Nanobody swaps against a Bacteroidales addiction module killer protein

The target was the addiction module killer protein from Bacteroidales, possibly a single domain of it: MEINFKEIYLRDLYEKGKADKKHRFQPQIIKRYIRVIDLMVNEDNVLGLTKYNSLNYEHLSGNKEGLSSVRVNDQYRIEFEEEIEDGKTIATICNITELSNHYK

Starting nanobody, numbered sequentially along the chain: EVQLVESGGGLVQPGGSLTLSCAASGFSISNYAMAWYRQAPGKKRELVAGITRSGRTNYMDSVKGRFTISRDNAKNSVYLQMNSLRAEDTAVYYCAADDDDKAGEEYFIDYWGQGTLVTVSS

Modelled complex:
């Protein structure tokens, strides 16, 4: 899938493996974030995420309706917007919005 | 450097028992979910048993009631007690460490052992 980043820190975590002063993460979280993003890149569409039970791919509700998420570990999830390309019926683009730690 | 070293494999008759051991070095298993995987010739590697950081266990259906995974964090070691062994249990057995308690996704394993061969044959 095409993966875009809504915030520079999200891209730098993936491309550089490096957190900034405002967005600090332990090294093991950064490692898993990168591996999950790589997995998402290698899938054709969002249904590919359902093949991995540990990802717990879900659509969010309430205040976060319109977002989706995948699990990094017990404490962290990757939140993203889904986009469907013209002529498609399923999302093939994920816009990463947050590496979130409020799922404990 | 991180290592997982398996031992206790060997040749055993059907109905027999073996205990596999996995000794970790270079990290503490107390922060990791631990698992045993196996790979038979010509087959994909499959999860056999997992144990969470808190000690909760899970098993593949074909080994339930026969195999027991355990951990000893003080010895930095994980064990697989294998009873009532069958020919289909013949495989190379691998110890694995995952910093996530939803162990079972091979893609996310952080550390692998070299494997120990178990042969069940009459």
């Amino acid at each position: 899938m095409e993966i875009n980043f809504k915030e520079i820190y999200l891209r730098d975590l993936y491309e550089k493996g490096k957190a900034d002063k405002k967005h600090r993460f332990q090294p093991q979280i950064i490692k898993r974030y990168i591996r999950v993003i790589d997995l998402m890149v290698n899938e054709d569409n969002v249904l590919g995420l359902t093949k991995y039970n540990s990802l717990n791919y879900e659509h969010l509700s309430g205040n976060k309706e319109g977002l989706s998420s995948v699990r990094v570990n017990d404490q962290y999830r990757i939140e993203f917007e889904e986009e469907i390309e013209d002529g498609k019926t399923i999302a093939t683009i994920c816009n990463i919005t947050e590496l979130s730690n409020h799922y404990k | 450097e991180v290592q997982l070293v398996e031992s206790g494999g060997g040749l055993v008759q059907p109905g027999g028992s073996l205990t596999l051991s996995c000794a970790a070095s270079g990290f503490s298993i107390s922060n990791y979910a631990m698992a045993w995987y196996r790979q038979a010739p010509g087959k994909k590697r499959e999860l056999v048993a997992g144990i969470t950081r808190s000690g909760r266990t899970n098993y593949m259906d074909s080994v339930k009631g026969r195999f027991t995974i355990s951990r000893d964090n003080a010895k930095n070691s994980v064990y697989l007690q294998m009873n009532s062994l069958r020919a289909e249990d013949t495989a190379v057995y691998y110890c694995a460490a995952d910093d996530d308690d939803k162990a079972g996704e091979e893609y996310f394993i952080d550390y692998w052992g070299q494997g120990t061969l178990v042969t069940v044959s009459s």

All structures and outcomes here were predicted by computer, and none was tested by experiment.

Trial 1 made the swap K102F in the binder's CDR3, where lysine lay against target S54 and the similarly charged R71. According to the structural model, the swap decreased binding. The variant had no reliable pose, so why removing an apparent charge repulsion did not help remained unexplained.

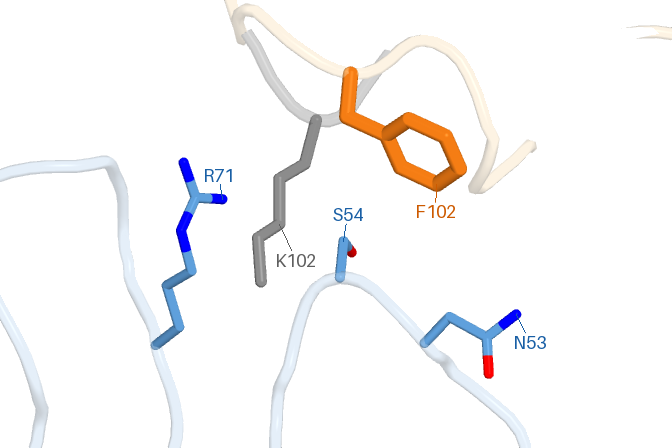
K102F near target N53, S54 and R71, with the old side chain gray, the new one orange and target residues blue. Each close-up shows one of several predicted models, with close polar atoms joined by dashes; some don't hold up in repeat predictions, and the text doesn't count them.

Trial 2 introduced D99E at a CDR3 aspartate that formed a salt bridge with target R32. Predicted binding trailed that of the parent, and the glutamate could not be placed with confidence. Since the charge was unchanged, the longer side chain may have suited the spacing less well.

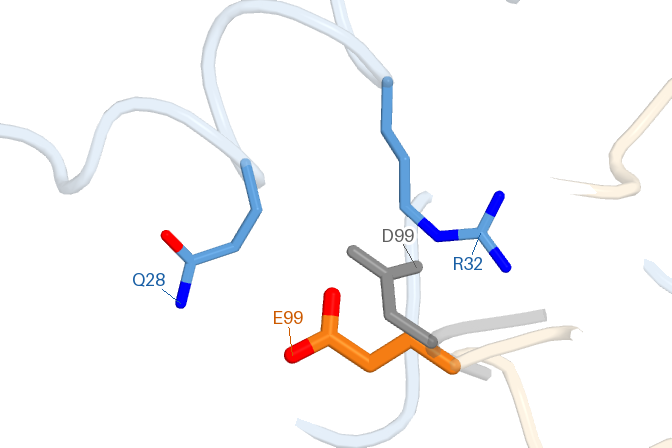
D99E beside target Q28 and R32.

Trial 3 reversed a CDR2 charge with R53E, where arginine had paired with target D74. The computed verdict was impaired binding. No dependable contacts emerged, but a glutamate facing that aspartate would probably turn attraction into repulsion.

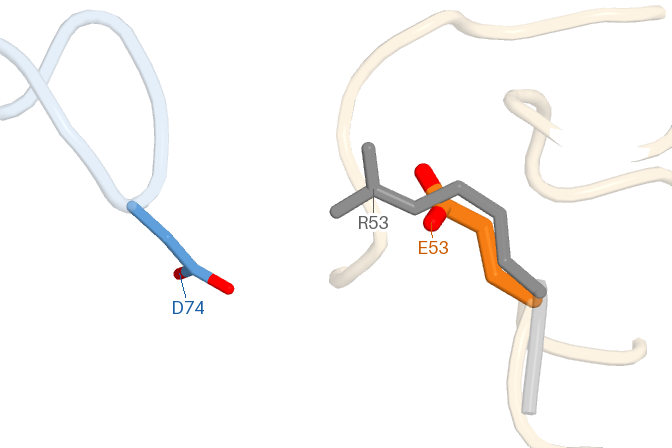
R53E with target D74.

Trial 4 was Y107F in CDR3. The tyrosine rested on target R35 and L39, hydrogen-bonded to the R35 backbone, and bonded to R35 through its own backbone too. In silico, the swap lowered affinity and left the pose uncertain. Phenylalanine lacks only the hydroxyl, which suggested that hydrogen bonding by this group mattered.

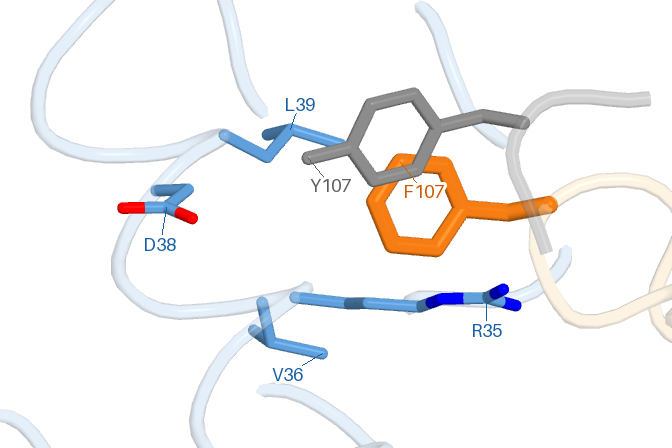
Y107F among target R35, V36, D38 and L39.

Trial 5 replaced the same tyrosine, with its contacts to target R35 and L39, by an acid through Y107D. Versus the parent, the variant was predicted to bind worse. It found no convincing position, and any attraction to target R35 presumably failed to make up for the lost ring and reach.

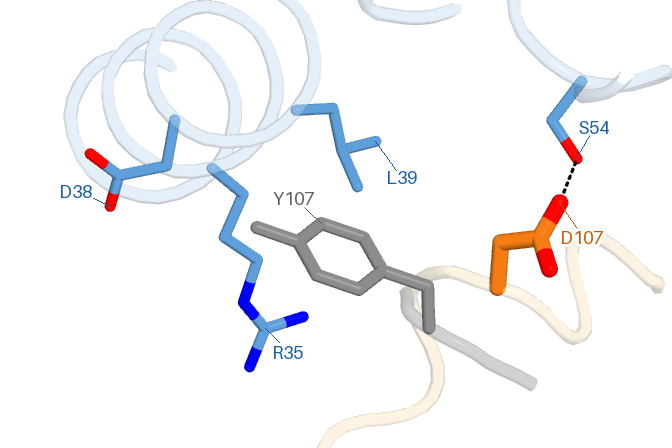
Y107D with target R35, D38, L39 and S54.

Trial 6 combined Y107W and F108Y. Binder Y107 lay on target R35 and L39, while its neighbour F108 touched target R32, R35, V36, L39 and L55 and made a backbone hydrogen bond to R35. The modelled grip loosened, with no clear arrangement of the new rings. Losing the hydroxyl at 107 or adding one near nonpolar residues at 108 could have been responsible, but the effects were not separable.

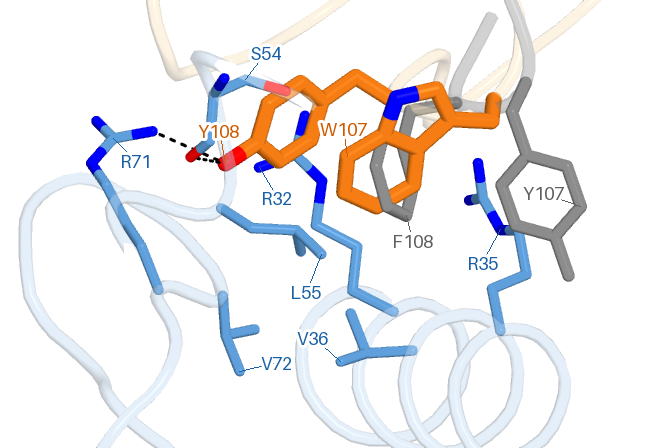
F108Y and Y107W near target R32, R35, V36, S54, L55 and R71.

Trial 7 paired D98T with K102G in CDR3. The aspartate had formed a salt bridge with target R32, and the lysine had leaned on target S54 and R71. In the model, the pair reduced binding and gave no trustworthy pose. Lost contacts or a floppier loop were plausible causes, though neither swap could be blamed alone.

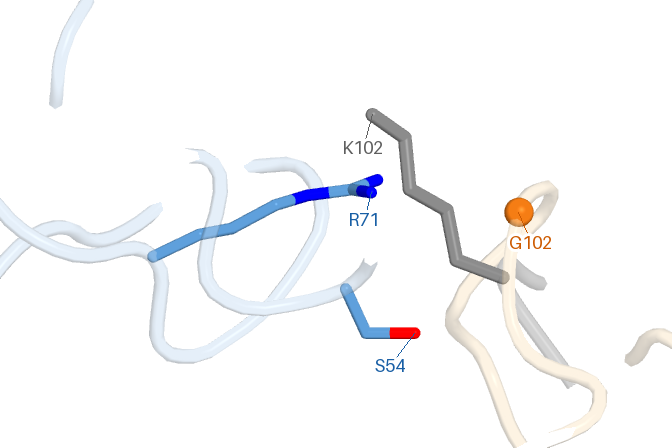
K102G beside target S54 and R71.

Trial 8 made D110W at a CDR3 aspartate that bridged to target K31 and R35. The variant's computed binding fell short of the parent's. The tryptophan's placement was unresolved, but a bulky neutral ring was probably a poor substitute for an acid beside these positive helix residues.

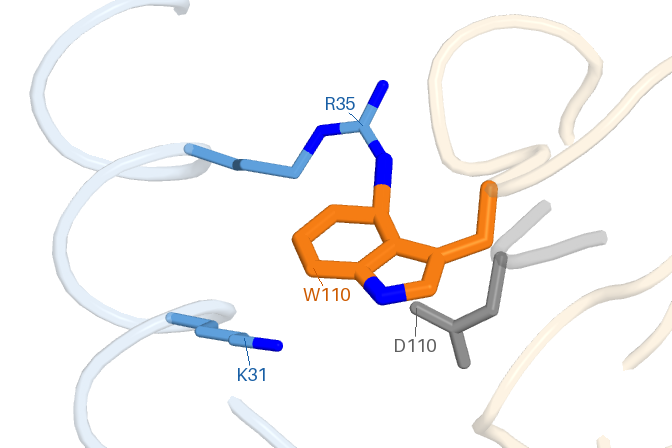
D110W with target K31 and R35.

Trial 9 removed a CDR3 side chain with D100G. The aspartate had lain against target R32 and formed salt bridges with R32 and R71, close to the like charge of target D74. The prediction was for weaker binding, without a settled pose. Attraction to the arginines may have outweighed the nearby repulsion.

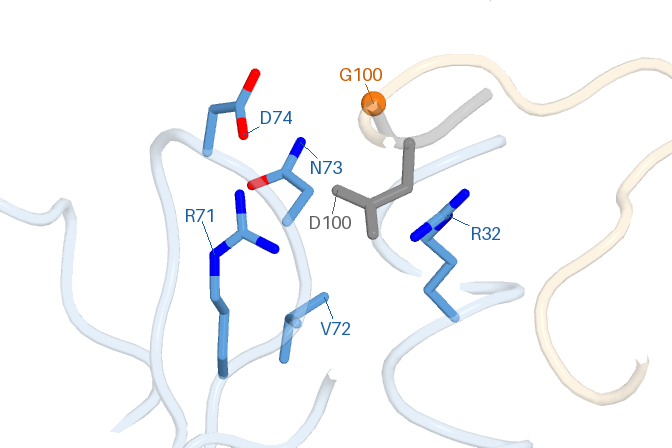
D100G near target R32, R71, N73 and D74.

Trial 10 tested F108L, at the ring that contacted target R32, R35, V36, L39 and L55. The swap was expected to lower affinity. The leucine could not be located reliably, but being smaller it probably covered less of this largely nonpolar patch. The starting design remained the parent.

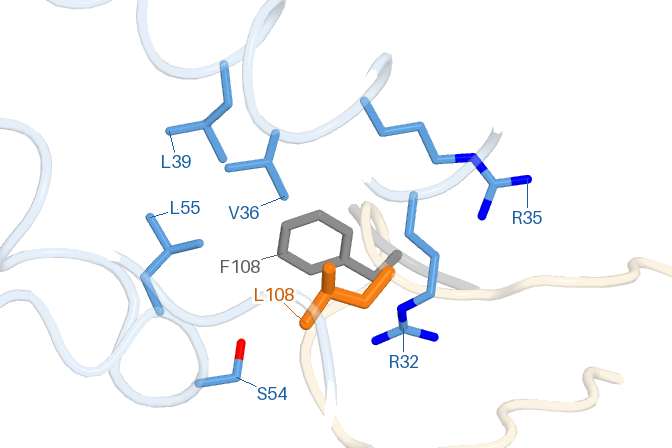
F108L among target R32, R35, V36, L39, S54 and L55.

Trial 11 combined S28T in CDR1 with G104F in CDR3, where neither original residue had steady contact with the target. Against the parent, the variant was predicted to bind better, and both swaps were carried forward. Neither new residue made steady contact, and the backbones of binder Y107 and I109 lost their hydrogen bonds to target R35. The contacts did not explain the gain; a change in loop shape was possible, from either swap or both.

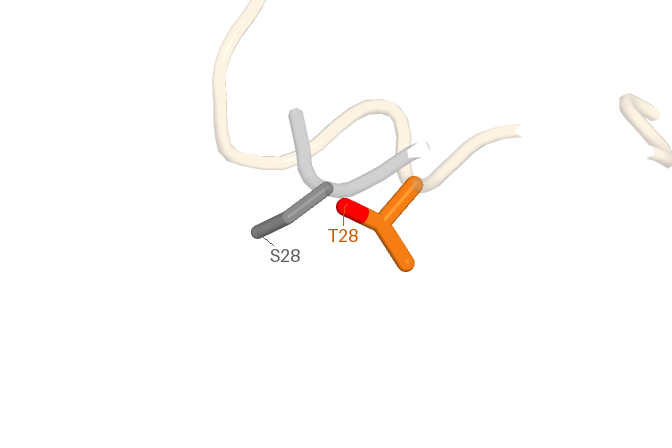
S28T, with no target residue close enough to draw.

Trial 12 applied Y107N to the new parent, whose tyrosine lay across target R35 and L39 and hydrogen-bonded to their backbones. The predicted hold on the target became far looser, and no credible pose remained. Asparagine can form hydrogen bonds but is short and has no ring. Together with the earlier swaps here, this suggested that the site favored ring and hydroxyl in combination.

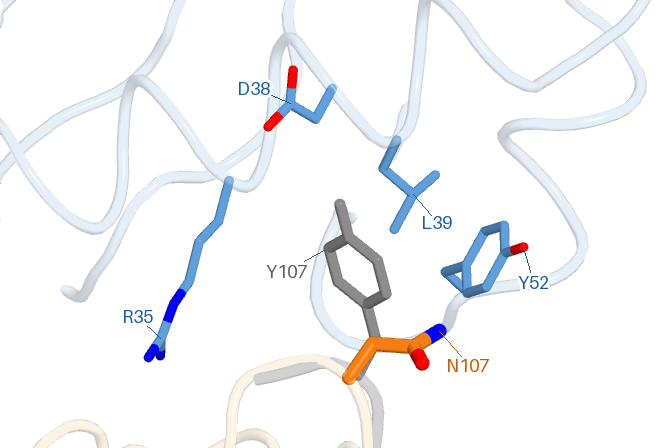
Y107N near target R35, D38, L39 and Y52.

Trial 13 was D100L, at the aspartate that paired with target R32 and R71 near D74. According to the model, binding dropped sharply. The new contacts were indeterminate, but leucine roughly keeps aspartate's shape without its charge. As with glycine, the missing acid was the likely cause.

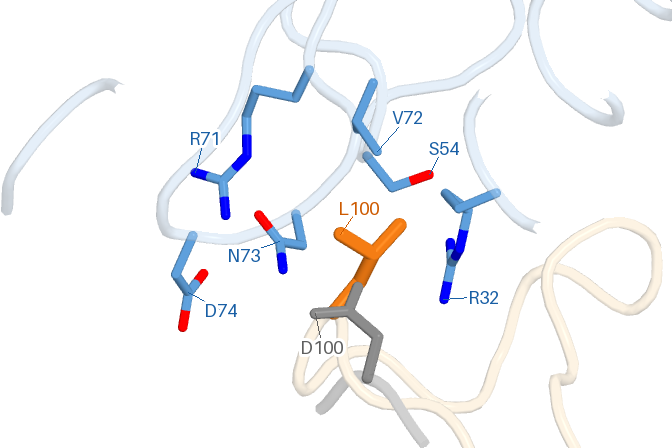
D100L near target R32, S54, R71 and D74.

Trial 14 introduced I29F at a CDR1 isoleucine with no lasting target contact. Predicted binding surpassed the parent's, and the swap was kept. The phenylalanine also made no lasting contact, but the backbone of binder I109 regained its hydrogen bond to target R35. The ring may have acted indirectly, through packing within the nanobody.

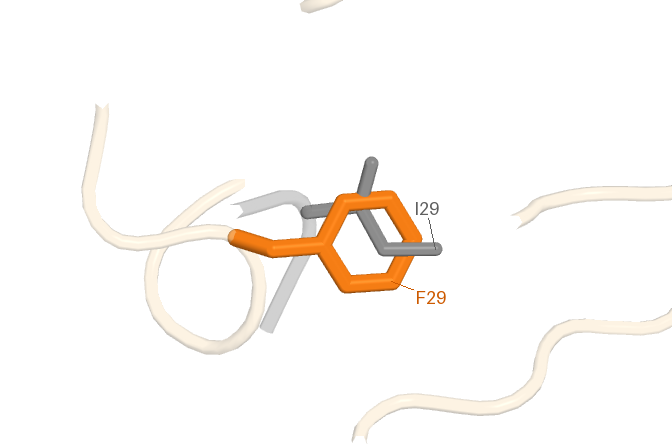
I29F, with no target residue within drawing distance.

Trial 15 made D98V, at the aspartate salt-bridged to target R32. The computed verdict was an improvement in binding, and this variant became the parent. Valine only grazed R32. Binder E105 now rested on target S54 in place of binder K102 and A103, and binder D100 was no longer close to the negative charge of target D74. This loop rearrangement may have been worth more than the salt bridge.

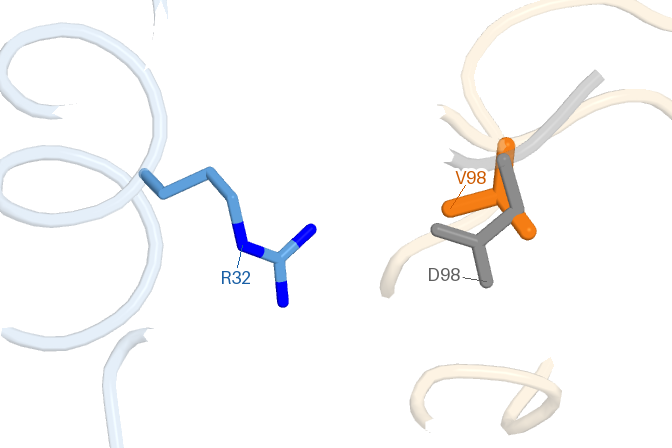
D98V beside target R32.

Trial 16 tested F108W, where the parent's phenylalanine now touched target V36, L39 and L55. In silico, affinity rose, and the swap was retained. Tryptophan kept those contacts, added packing and a backbone hydrogen bond with target R35, and hydrogen-bonded to target S54. The broader ring and its NH apparently outweighed the loss of binder D100's salt bridge to target R32 and of binder E105's packing on S54.

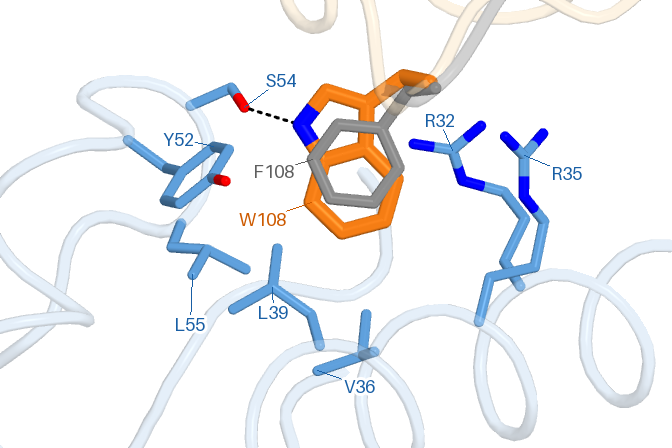
F108W among target R35, V36, L39, S54 and L55.

Trial 17 was E105H in CDR3. The glutamate lay against target Y52 and hydrogen-bonded to the backbones of target N53 and S54 and to the S54 side chain. Versus the parent, the variant was predicted to bind far worse. Histidine kept only the Y52 contact. Binder D100 also lost its packing on target R32, and binder Y107 lost its own backbone's bond to target R35 and its bond to the target L39 backbone. The carboxylate had probably anchored the loop by accepting hydrogen bonds in a way histidine could not.

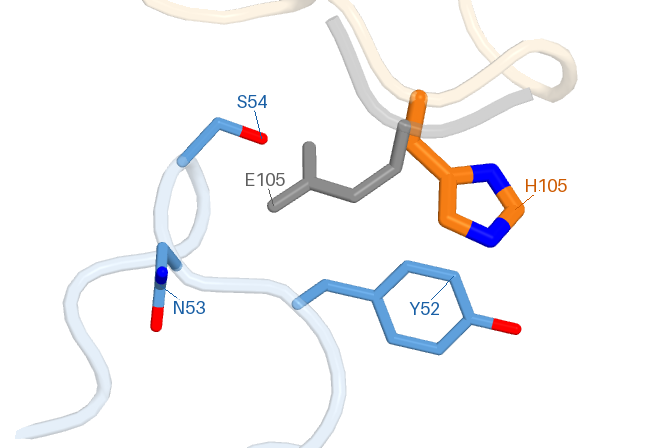
E105H with target Y52, N53 and S54.

Trial 18 altered the binder by I109Y, at a CDR3 residue that only brushed target R35. The modelled grip weakened. Tyrosine likewise made little contact with R35, while binder Y107 lost its hydrogen bond to the backbone of target L39. The added bulk may have nudged the loop without offering anything in return.

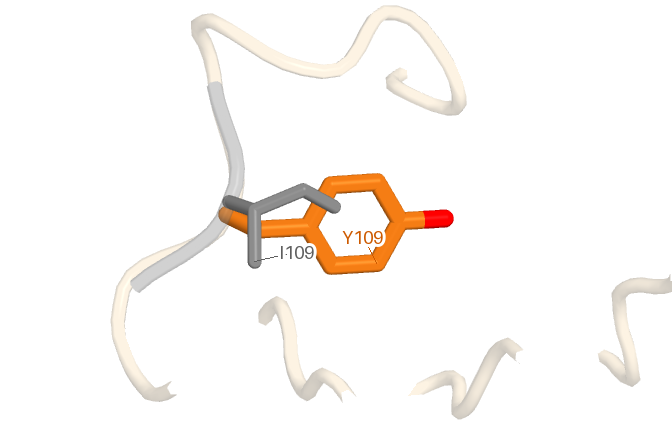
I109Y, with no target residue near enough to show.

The best design came from trial 16 and carried S28T, I29F, D98V, G104F and F108W. It was predicted to bind far better than the start, with a confidently modelled interface. Its sequence was: EVQLVESGGGLVQPGGSLTLSCAASGFTFSNYAMAWYRQAPGKKRELVAGITRSGRTNYMDSVKGRFTISRDNAKNSVYLQMNSLRAEDTAVYYCAAVDDDKAFEEYWIDYWGQGTLVTVSS

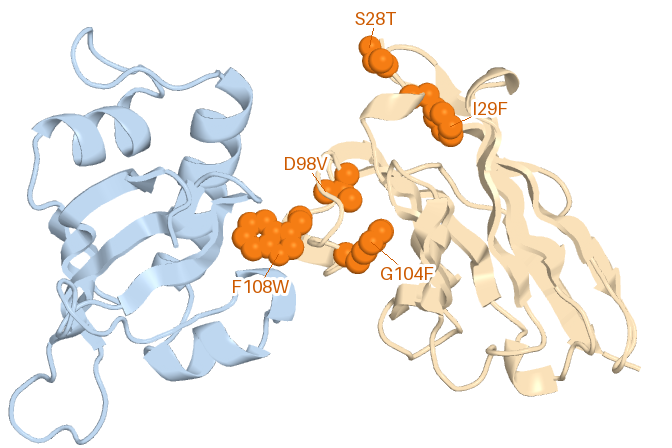
The whole final complex, with the target pale blue, the binder pale orange and the side chains that differ from the start as orange spheres.

The predictions favored an interface carried by CDR3, with acids facing the target's basic residues and aromatic rings lying on its helices. In the best design, binder D99 paired with target K31 and R32, binder D100 with target R71, and binder D110 with target K31 and R35. Glutamate at binder position 105 supplied hydrogen bonds to target N53 and S54. Tyrosine was preferred at 107, against target R35 and L39, and tryptophan at 108, covering target V36, L39 and L55 while bonding to S54. Binder K102, which ended up paired with target D74 despite lying near R71, was also best left in place. Away from the main contacts, the models favored binder V98, F29, and T28 together with F104.

The predictions argued against removing the acids at binder positions 100, 105 and 110, lengthening the one at 99, or reversing the charge at 53. They also disfavored replacing the tyrosine at 107, shrinking the side chain at 108, and putting a bulky ring at 109.